The target was TlpA family protein disulfide reductase, from Alphaproteobacteria.

Target sequence: MKRRAFLTLTAATLANRGFAQDGAMPAAALVHPAIPAKDARDLLMKDADGNPVSITDYAGRLVVLNLWGSWCPPCRREMPSISRLVDKVDPARITVLPLAFENGNATRVKVFYKTTGITNLPILLGDGQNLQSVLSLSRLPTTAILDQTGMHIATVAGEAMWDDDDTLAWLNRLAG

Starting minibinder sequence: QKLSRREMKELILELLESGLYLSFELLMQRYLKEYGGENYDEMLDAFEDILDQPFDSEEEFYEAMEEFFEKFDQ

The two are predicted to dock like this:
């Protein structure tokens, strides 16, 4: 115990210090339950070509619905960890949907992904009035956790880190 | 809505400062439509240019919006 605590303290101290000094808290430490749970299935989403995409297309999977905008500075800072999260989850159990609020401008999202080197996120565009009507959310970034039936069960408001071990464990527990 | 131009500008900046970015963007679209007049296209272009910029911080984005309002303010 003492030998492991010494070595763990040295490594953990450097990791914790860098993590705490560098910013966003783990999403698992920021999450609040959404009470009452709201039905997200009426959210309007479109791909880059304007084709509709529905929450019901993802039934059976836990949905990490990231609400963002490429123009939103804290959203921009968060997106690399959202991209890393995608590589660390089982896509048969957990899907990550980055829903951008760009007033229909898919090009701004394309430019953001290109300039930041993100290659594993789709382009999905939302409607801001629809989001407020369906989920009563107004902050960006905000991440809504939807259960396997499309119900909004948890919220992370504000910038977070998404690919740390505690957040992965939390999401895997929800996914079952 | 019954907000004056000045009141709507103040609310827009307050929403931005409070992190209510969706409400900010929605109210900006309304501001442009209600108060742009003959300047609508120029104001929209200027706002879209701000949205296209990769700002490093919330403070820089806020300052860009203050400059926007100063440029088009009476």
């Amino acid at each position: 115990m003492k030998r492991r605590a010494f070595l763990t303290l040295t490594a953990a101290t450097l990791a914790n210090r860098g993590f705490a000094q560098d910013g966003a808290m783990p999403a698992a430490a920021l999450v609040h339950p959404a009470i009452p749970a709201k039905d997200a299935r009426d959210l309007l989403m479109k791909d880059a070509d304007g084709n509709p995409v529905s929450i019901t297309d993802y039934a059976g999977r836990l949905v990490v619905l990231n609400l963002w905008g490429s123009w939103c500075p804290p959203c921009r800072r968060e997106m690399p960890s959202i991209s890393r999260l995608v590589d660390k989850v089982d896509p048969a159990r957990i899907t990550v949907l980055p829903l951008a609020f760009e007033n229909g401008n898919a090009t701004r999202v394309k430019v953001f992904y290109k300039t930041t080197g993100i290659t594993n996120l789709p382009i999905l565009l939302g409607d801001g009035q629809n989001l407020q009507s369906v989920l009563s959310l107004s902050r960006l970034p905000t991440t809504a956790i939807l259960d396997q039936t499309g119900m909004h069960i948890a919220t992370v408001a504000g910038e977070a880190m998404w690919d740390d071990d505690d957040t992965l464990a939390w999401l895997n527990r929800l996914a079952g | 809505q019954k907000l004056s131009r000045r009141e709507m500008k103040e609310l827009i900046l307050e929403l931005l400062e409070s992190g209510l970015y969706l409400s900010f963007e929605l109210l900006m679209q309304r501001y442009l439509k209600e108060y742009g007049g003959e300047n609508y296209d120029e104001m929209l272009d200027a706002f879209e240019d701000i949205l296209d910029q990769p700002f490093d911080s919330e403070e820089e984005f806020y300052e860009a919006m203050e400059e926007f309002f100063e440029k088009f303010d009476q």

Every structure and every shift in binding here was computed, not measured.

The first candidate carried Ser23Glu, in the binder's second helix, and as a result predicted affinity decreased. The serine had hydrogen-bonded to the target's Gln132, whereas glutamate turned to Ser138. The binder's Leu20 and Leu22 also lost contacts, suggesting that the longer, charged side chain disturbed its neighbours.

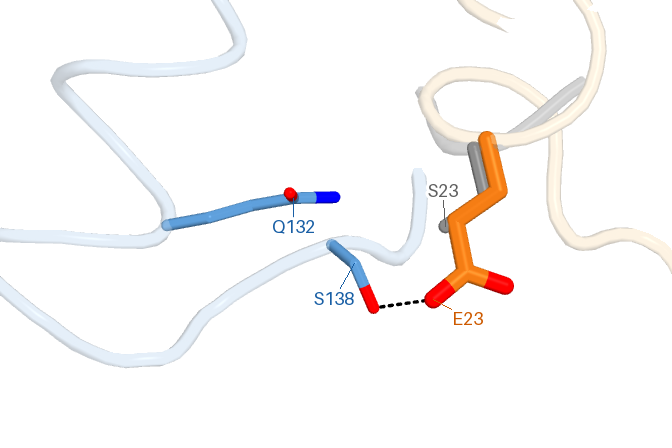
Ser23Glu, with the old side chain gray, the new one orange, and target Gln132 and Ser138 blue. In every panel, a dashed line is a polar contact in that particular model; only those that persist from model to model count as bonds in the text.

With Ser23Gly and the loop mutation Ser57Glu, the binder was predicted to grip the target worse. Glu57 gained a salt bridge to target Arg77, but glycine offered nothing to Gln132, and binder Leu22 lost its backbone hydrogen bond to target Ser138. Flexible glycine may have loosened the helix.

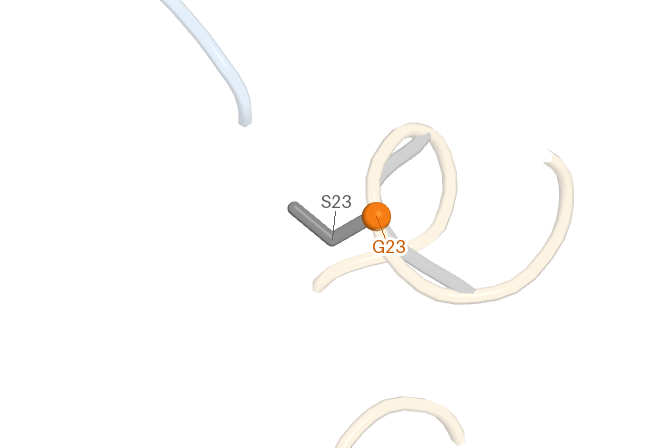
Ser23Gly, with the old binder laid onto the new pose.

From what the model said, Gly19Pro in a loop and Asp52Ala in the third helix likely diminished binding greatly. Proline gained a backbone hydrogen bond with target Leu140, but the binder's Ser18 and Ser23 lost their hydrogen bonds, and alanine erased a salt bridge to target Arg108. The stiffer loop, the missing charge or both could have been responsible.

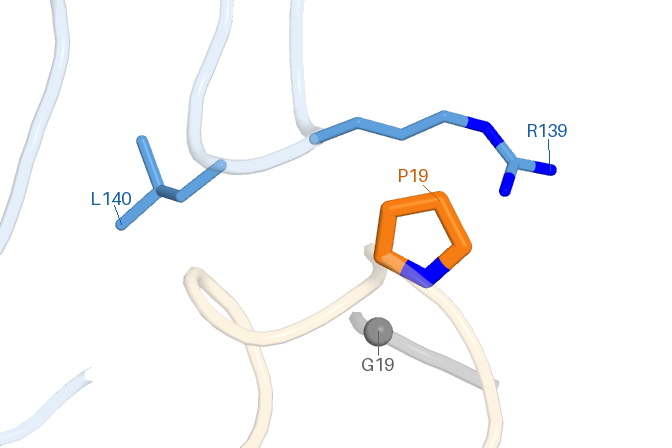
Gly19Pro near target Arg139 and Leu140, with the old binder laid onto the new pose.

Scoring of Leu26Phe with Gln29Glu, both in the second helix, placed them below the running best in predicted binding. Phenylalanine lay against target Gly128 and Gln129 as leucine had, and glutamate hydrogen-bonded to Asn103. However, binder Leu22 lost touch with target Gly128 and Gln132, perhaps crowded by the ring.

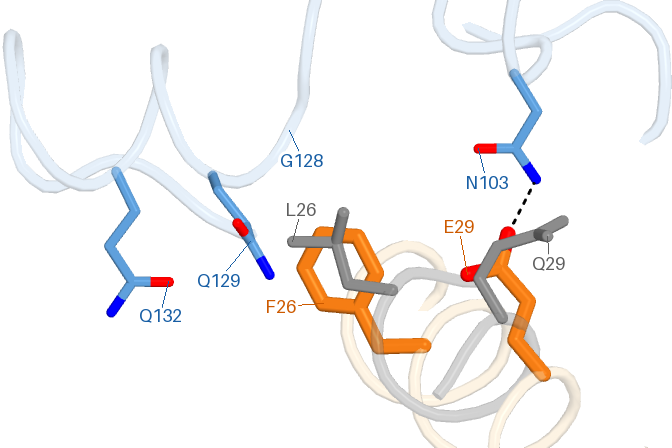
Leu26Phe and Gln29Glu with target Asn103, Gly128, Gln129 and Gln132.

As long as Glu25Met was included, the binder was expected to outbind the starting design, and this became the running best. This second-helix position still rested on target Trp71 but now also reached Asn103, to which binder Gln29 gained a hydrogen bond. Flexible, nonpolar methionine plausibly suited the tryptophan ring better than a charged carboxylate did.

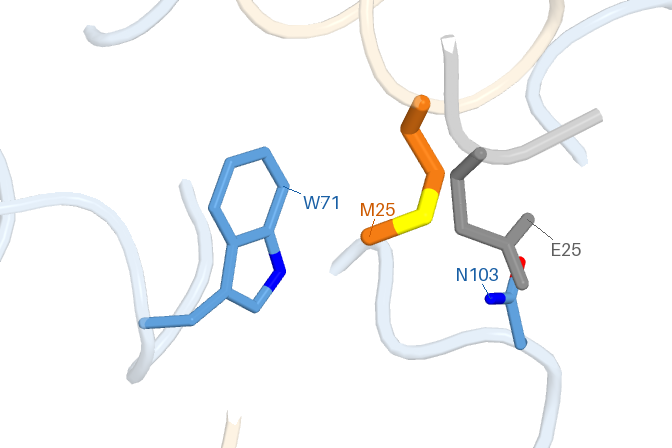
Glu25Met beside target Trp71 and Asn103.

After Glu63Asp, in the fourth helix, predicted affinity held. Neither acid made lasting contact with the target, and the mutation was not kept.

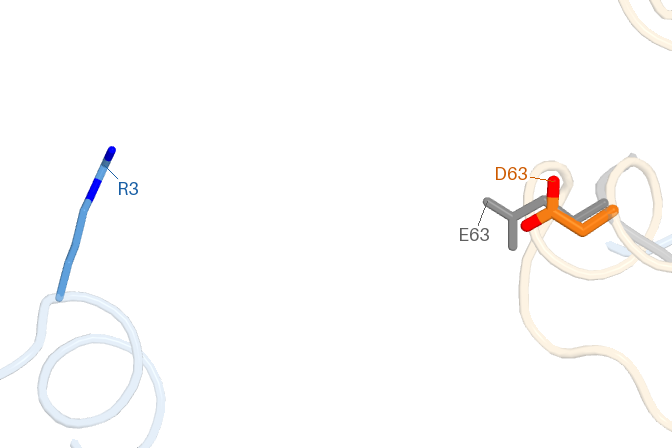
Glu63Asp with target Arg3.

With Gln29Leu and Leu44Glu, the modelled grip was about the same, and neither was retained. Leu29 still touched target Asn103 but could not hydrogen-bond to it, and binder Met25 lost contact with that residue. Position 44, in the third helix, stayed out of the interface. The hydrogen bond therefore seemed dispensable.

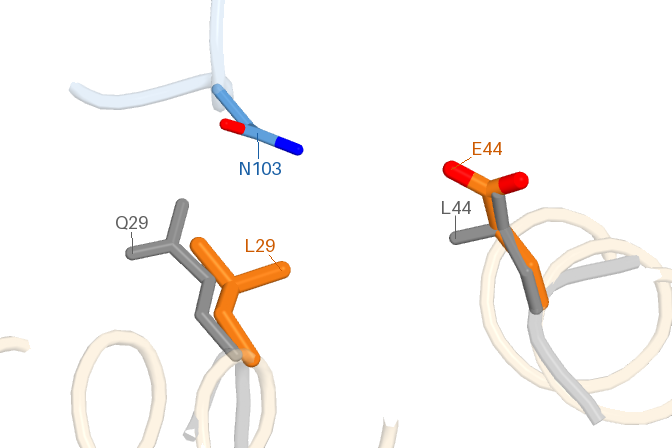
Gln29Leu and Leu44Glu with target Asn103.

According to the model, Tyr21Leu in the second helix and Glu58Asp in the fourth together likely had no real effect on binding, so the running best stood. Leucine gave up target Pro73 but still covered Trp71, Cys72, Pro74 and Leu140, and added a backbone hydrogen bond with Ser138. The shorter acid left target Pro74 yet kept its salt bridge to Arg77. Both apparently preserved the chemistry that mattered.

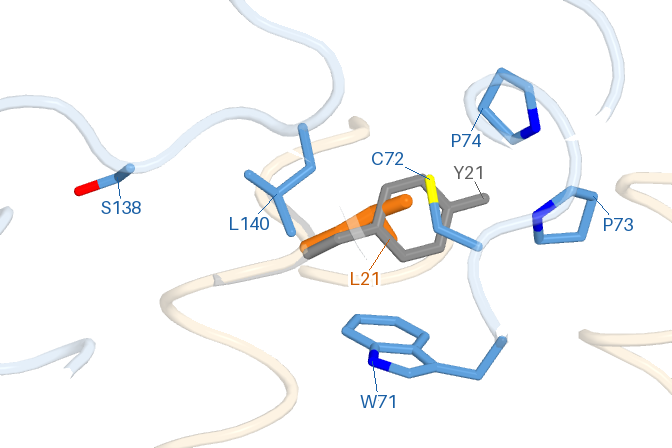
Tyr21Leu among target Trp71, Cys72, Pro73, Pro74, Ser138 and Leu140.

Scoring of Glu58Arg put its predicted binding below the running best. The salt bridge to target Arg77 and the contact with Pro74 vanished, leaving arginine only grazing Pro73, and binder Ser18, Leu20 and Leu22 lost contacts too. A positive charge near the target's arginine probably replaced attraction with repulsion.

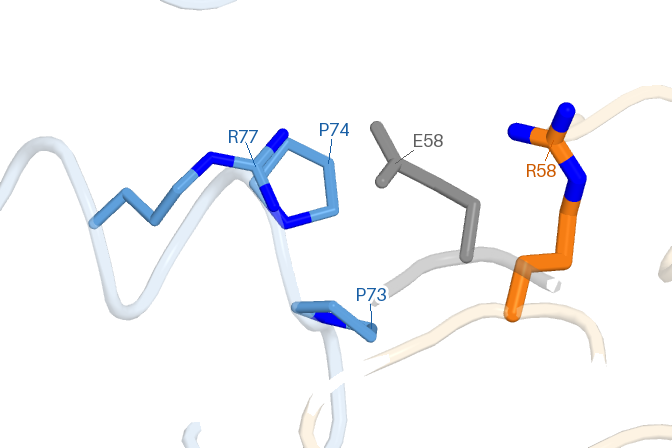
Glu58Arg near target Pro73, Pro74 and Arg77.

As long as Ser18Asn and Leu51Ser were included, the binder was expected to fall far short of the running best. In the first helix, Asn18 kept the backbone hydrogen bond to target Arg139. In the third, Leu51 had nestled against target Trp71 and Arg108, which small, polar serine hardly reached. That lost packing seemed the likelier cause, though neither mutation was tried alone.

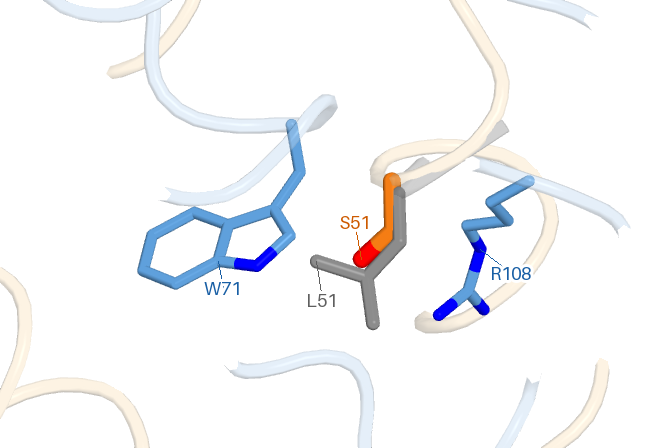
Leu51Ser beside target Trp71 and Arg108.

As a result of Phe61Lys, in the fourth helix, computed affinity dropped sharply. Lysine still met target Trp71 and Pro73, but brought a charge to nonpolar rings that presumably preferred an aromatic partner. Binder Leu22 also lost its backbone hydrogen bond to target Ser138.

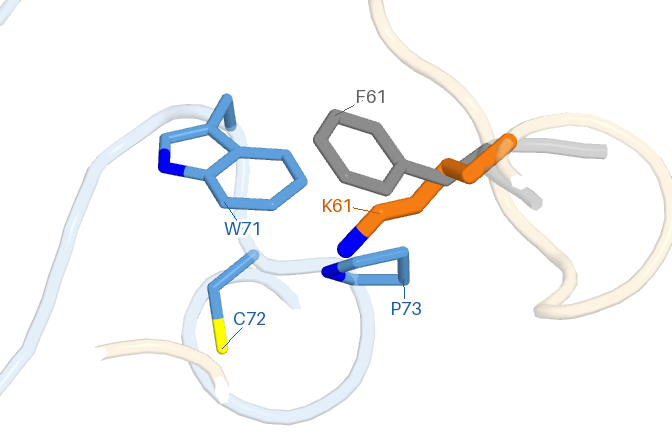
Phe61Lys with target Trp71, Cys72 and Pro73.

With the loop mutation Pro54Glu, the binder was predicted to hold the target about as well as before. Proline had only brushed target Arg76, whereas glutamate made a salt bridge and a backbone hydrogen bond with it, and also bonded to Ser70. The contacts did not explain why this brought no gain, and proline stayed.

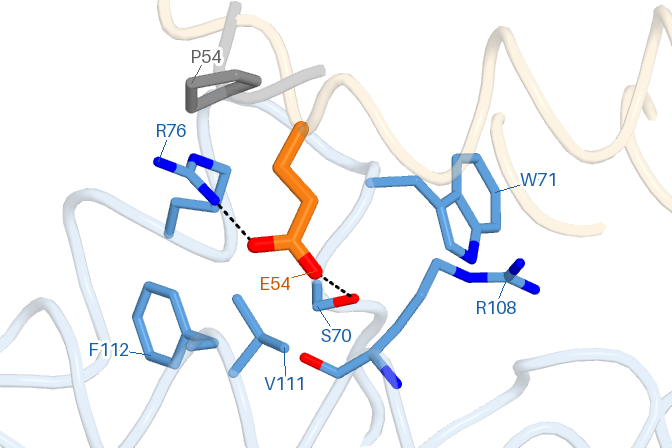
Pro54Glu with target residues including Ser70, Trp71 and Arg76.

From what the model said, Leu22Phe with Glu58Asp likely enhanced binding, and both joined Met25 in the running best. In the second helix, phenylalanine kept leucine's contacts with target Phe101, Gly128, Leu131, Gln132 and Ser138, including the backbone hydrogen bond, and extended to Leu137 and Leu140. Binder Met25 and Leu26 traded other contacts for target Phe101, and binder Ser23 switched its hydrogen bond from target Gln132 to the backbone of Ser138. Asp58 again held target Arg77. A better-filled hydrophobic pocket was a plausible explanation, although neither mutation was isolated.

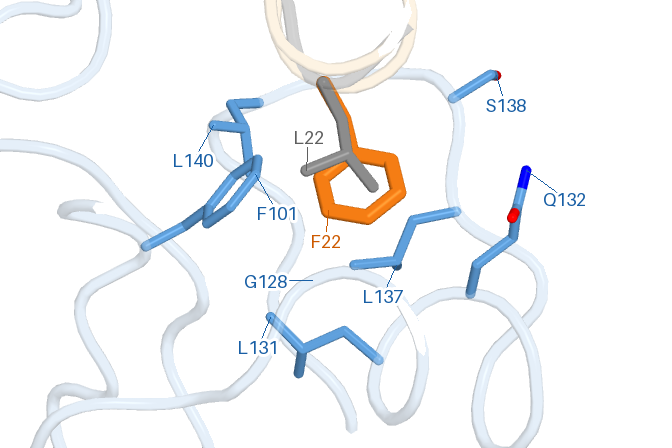
Leu22Phe among target residues including Phe101, Leu131, Leu137 and Leu140, with the old binder laid onto the new pose.

Scoring of Phe22Trp with Glu66Leu left the pair beneath the running best in predicted binding. Tryptophan reached target Arg139 but lost Gln132, Leu137 and the backbone hydrogen bond to Ser138, and the binder shifted on the target. Position 66, in the fourth helix, had no stable contact either way, so the larger ring had probably overfilled the pocket.

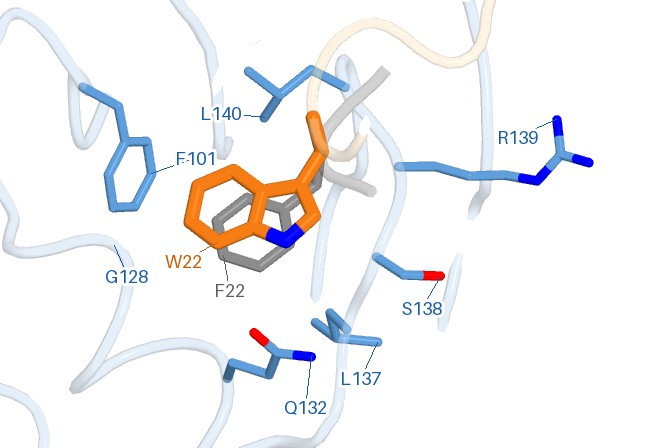
Phe22Trp among target residues including Phe101, Leu137, Ser138 and Arg139.

Carrying Leu51Tyr and Ser57Thr, the binder was expected to underperform the running best by a wide margin. Tyrosine still lay against target Trp71 and Arg108, and threonine, like serine, merely skimmed Pro73 and Arg77. A salt bridge between binder Asp56 and target Arg76 was lost. The contacts hardly explained so large a drop, though tyrosine may have been too bulky.

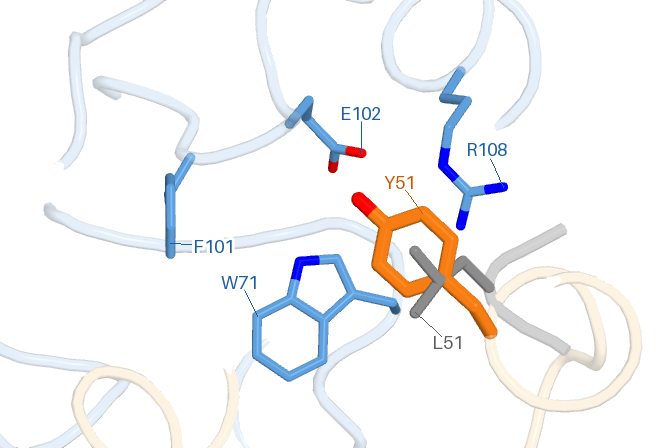
Leu51Tyr with target Trp71, Phe101, Glu102 and Arg108.

Following Glu66Lys, predicted affinity held steady, and the mutation was left out. Neither side chain engaged the target consistently, which probably explains why reversing the charge mattered so little here.

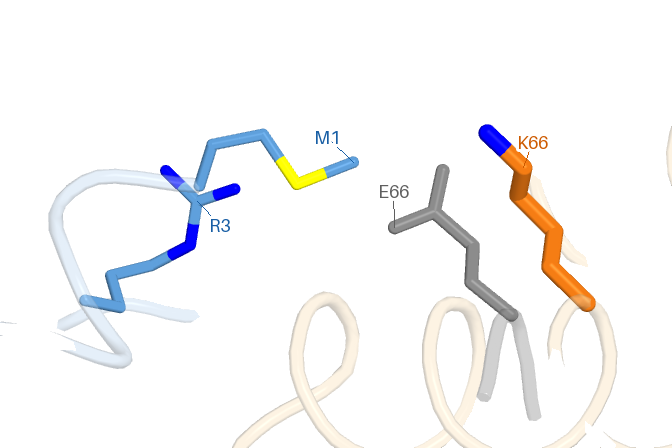
Glu66Lys with target Met1 and Arg3.

The best design overall carried Leu22Phe, Glu25Met and Glu58Asp. It was predicted to bind better than the start, with a confidently modelled interface.

Final sequence: QKLSRREMKELILELLESGLYFSFMLLMQRYLKEYGGENYDEMLDAFEDILDQPFDSDEEFYEAMEEFFEKFDQ

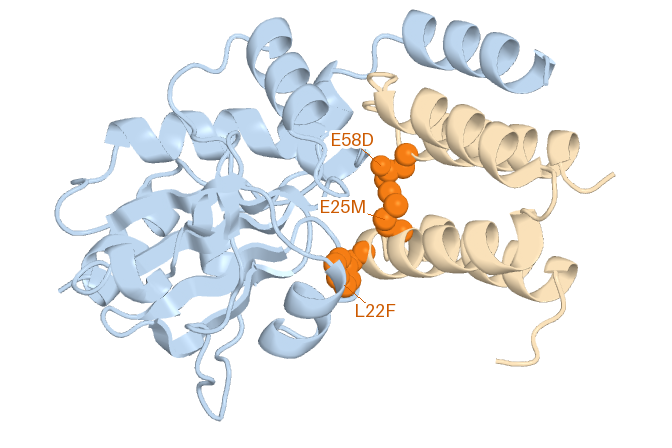
The final complex, with the target pale blue, the binder pale orange, and side chains that differ from the start as orange spheres.

So what did this target want? The predictions favored a hydrophobic centre. At binder position 22, phenylalanine suited the pocket lined by the target's Phe101, Leu131, Leu137 and Leu140. Around target Trp71, they favored methionine at binder position 25, leucine at 51 and phenylalanine at 61, with tyrosine or apparently leucine at 21.

At the edges, they favored an acid at binder position 58 facing target Arg77, and keeping the binder's Ser23, its backbone pairing with target Ser138, and probably its Gly19 and Asp52. They argued against lysine at 61 and arginine at 58 and, less certainly because the mutations came in pairs, against tryptophan at 22 and either serine or tyrosine at 51. Extra polar contacts at the rim did not by themselves improve predicted binding.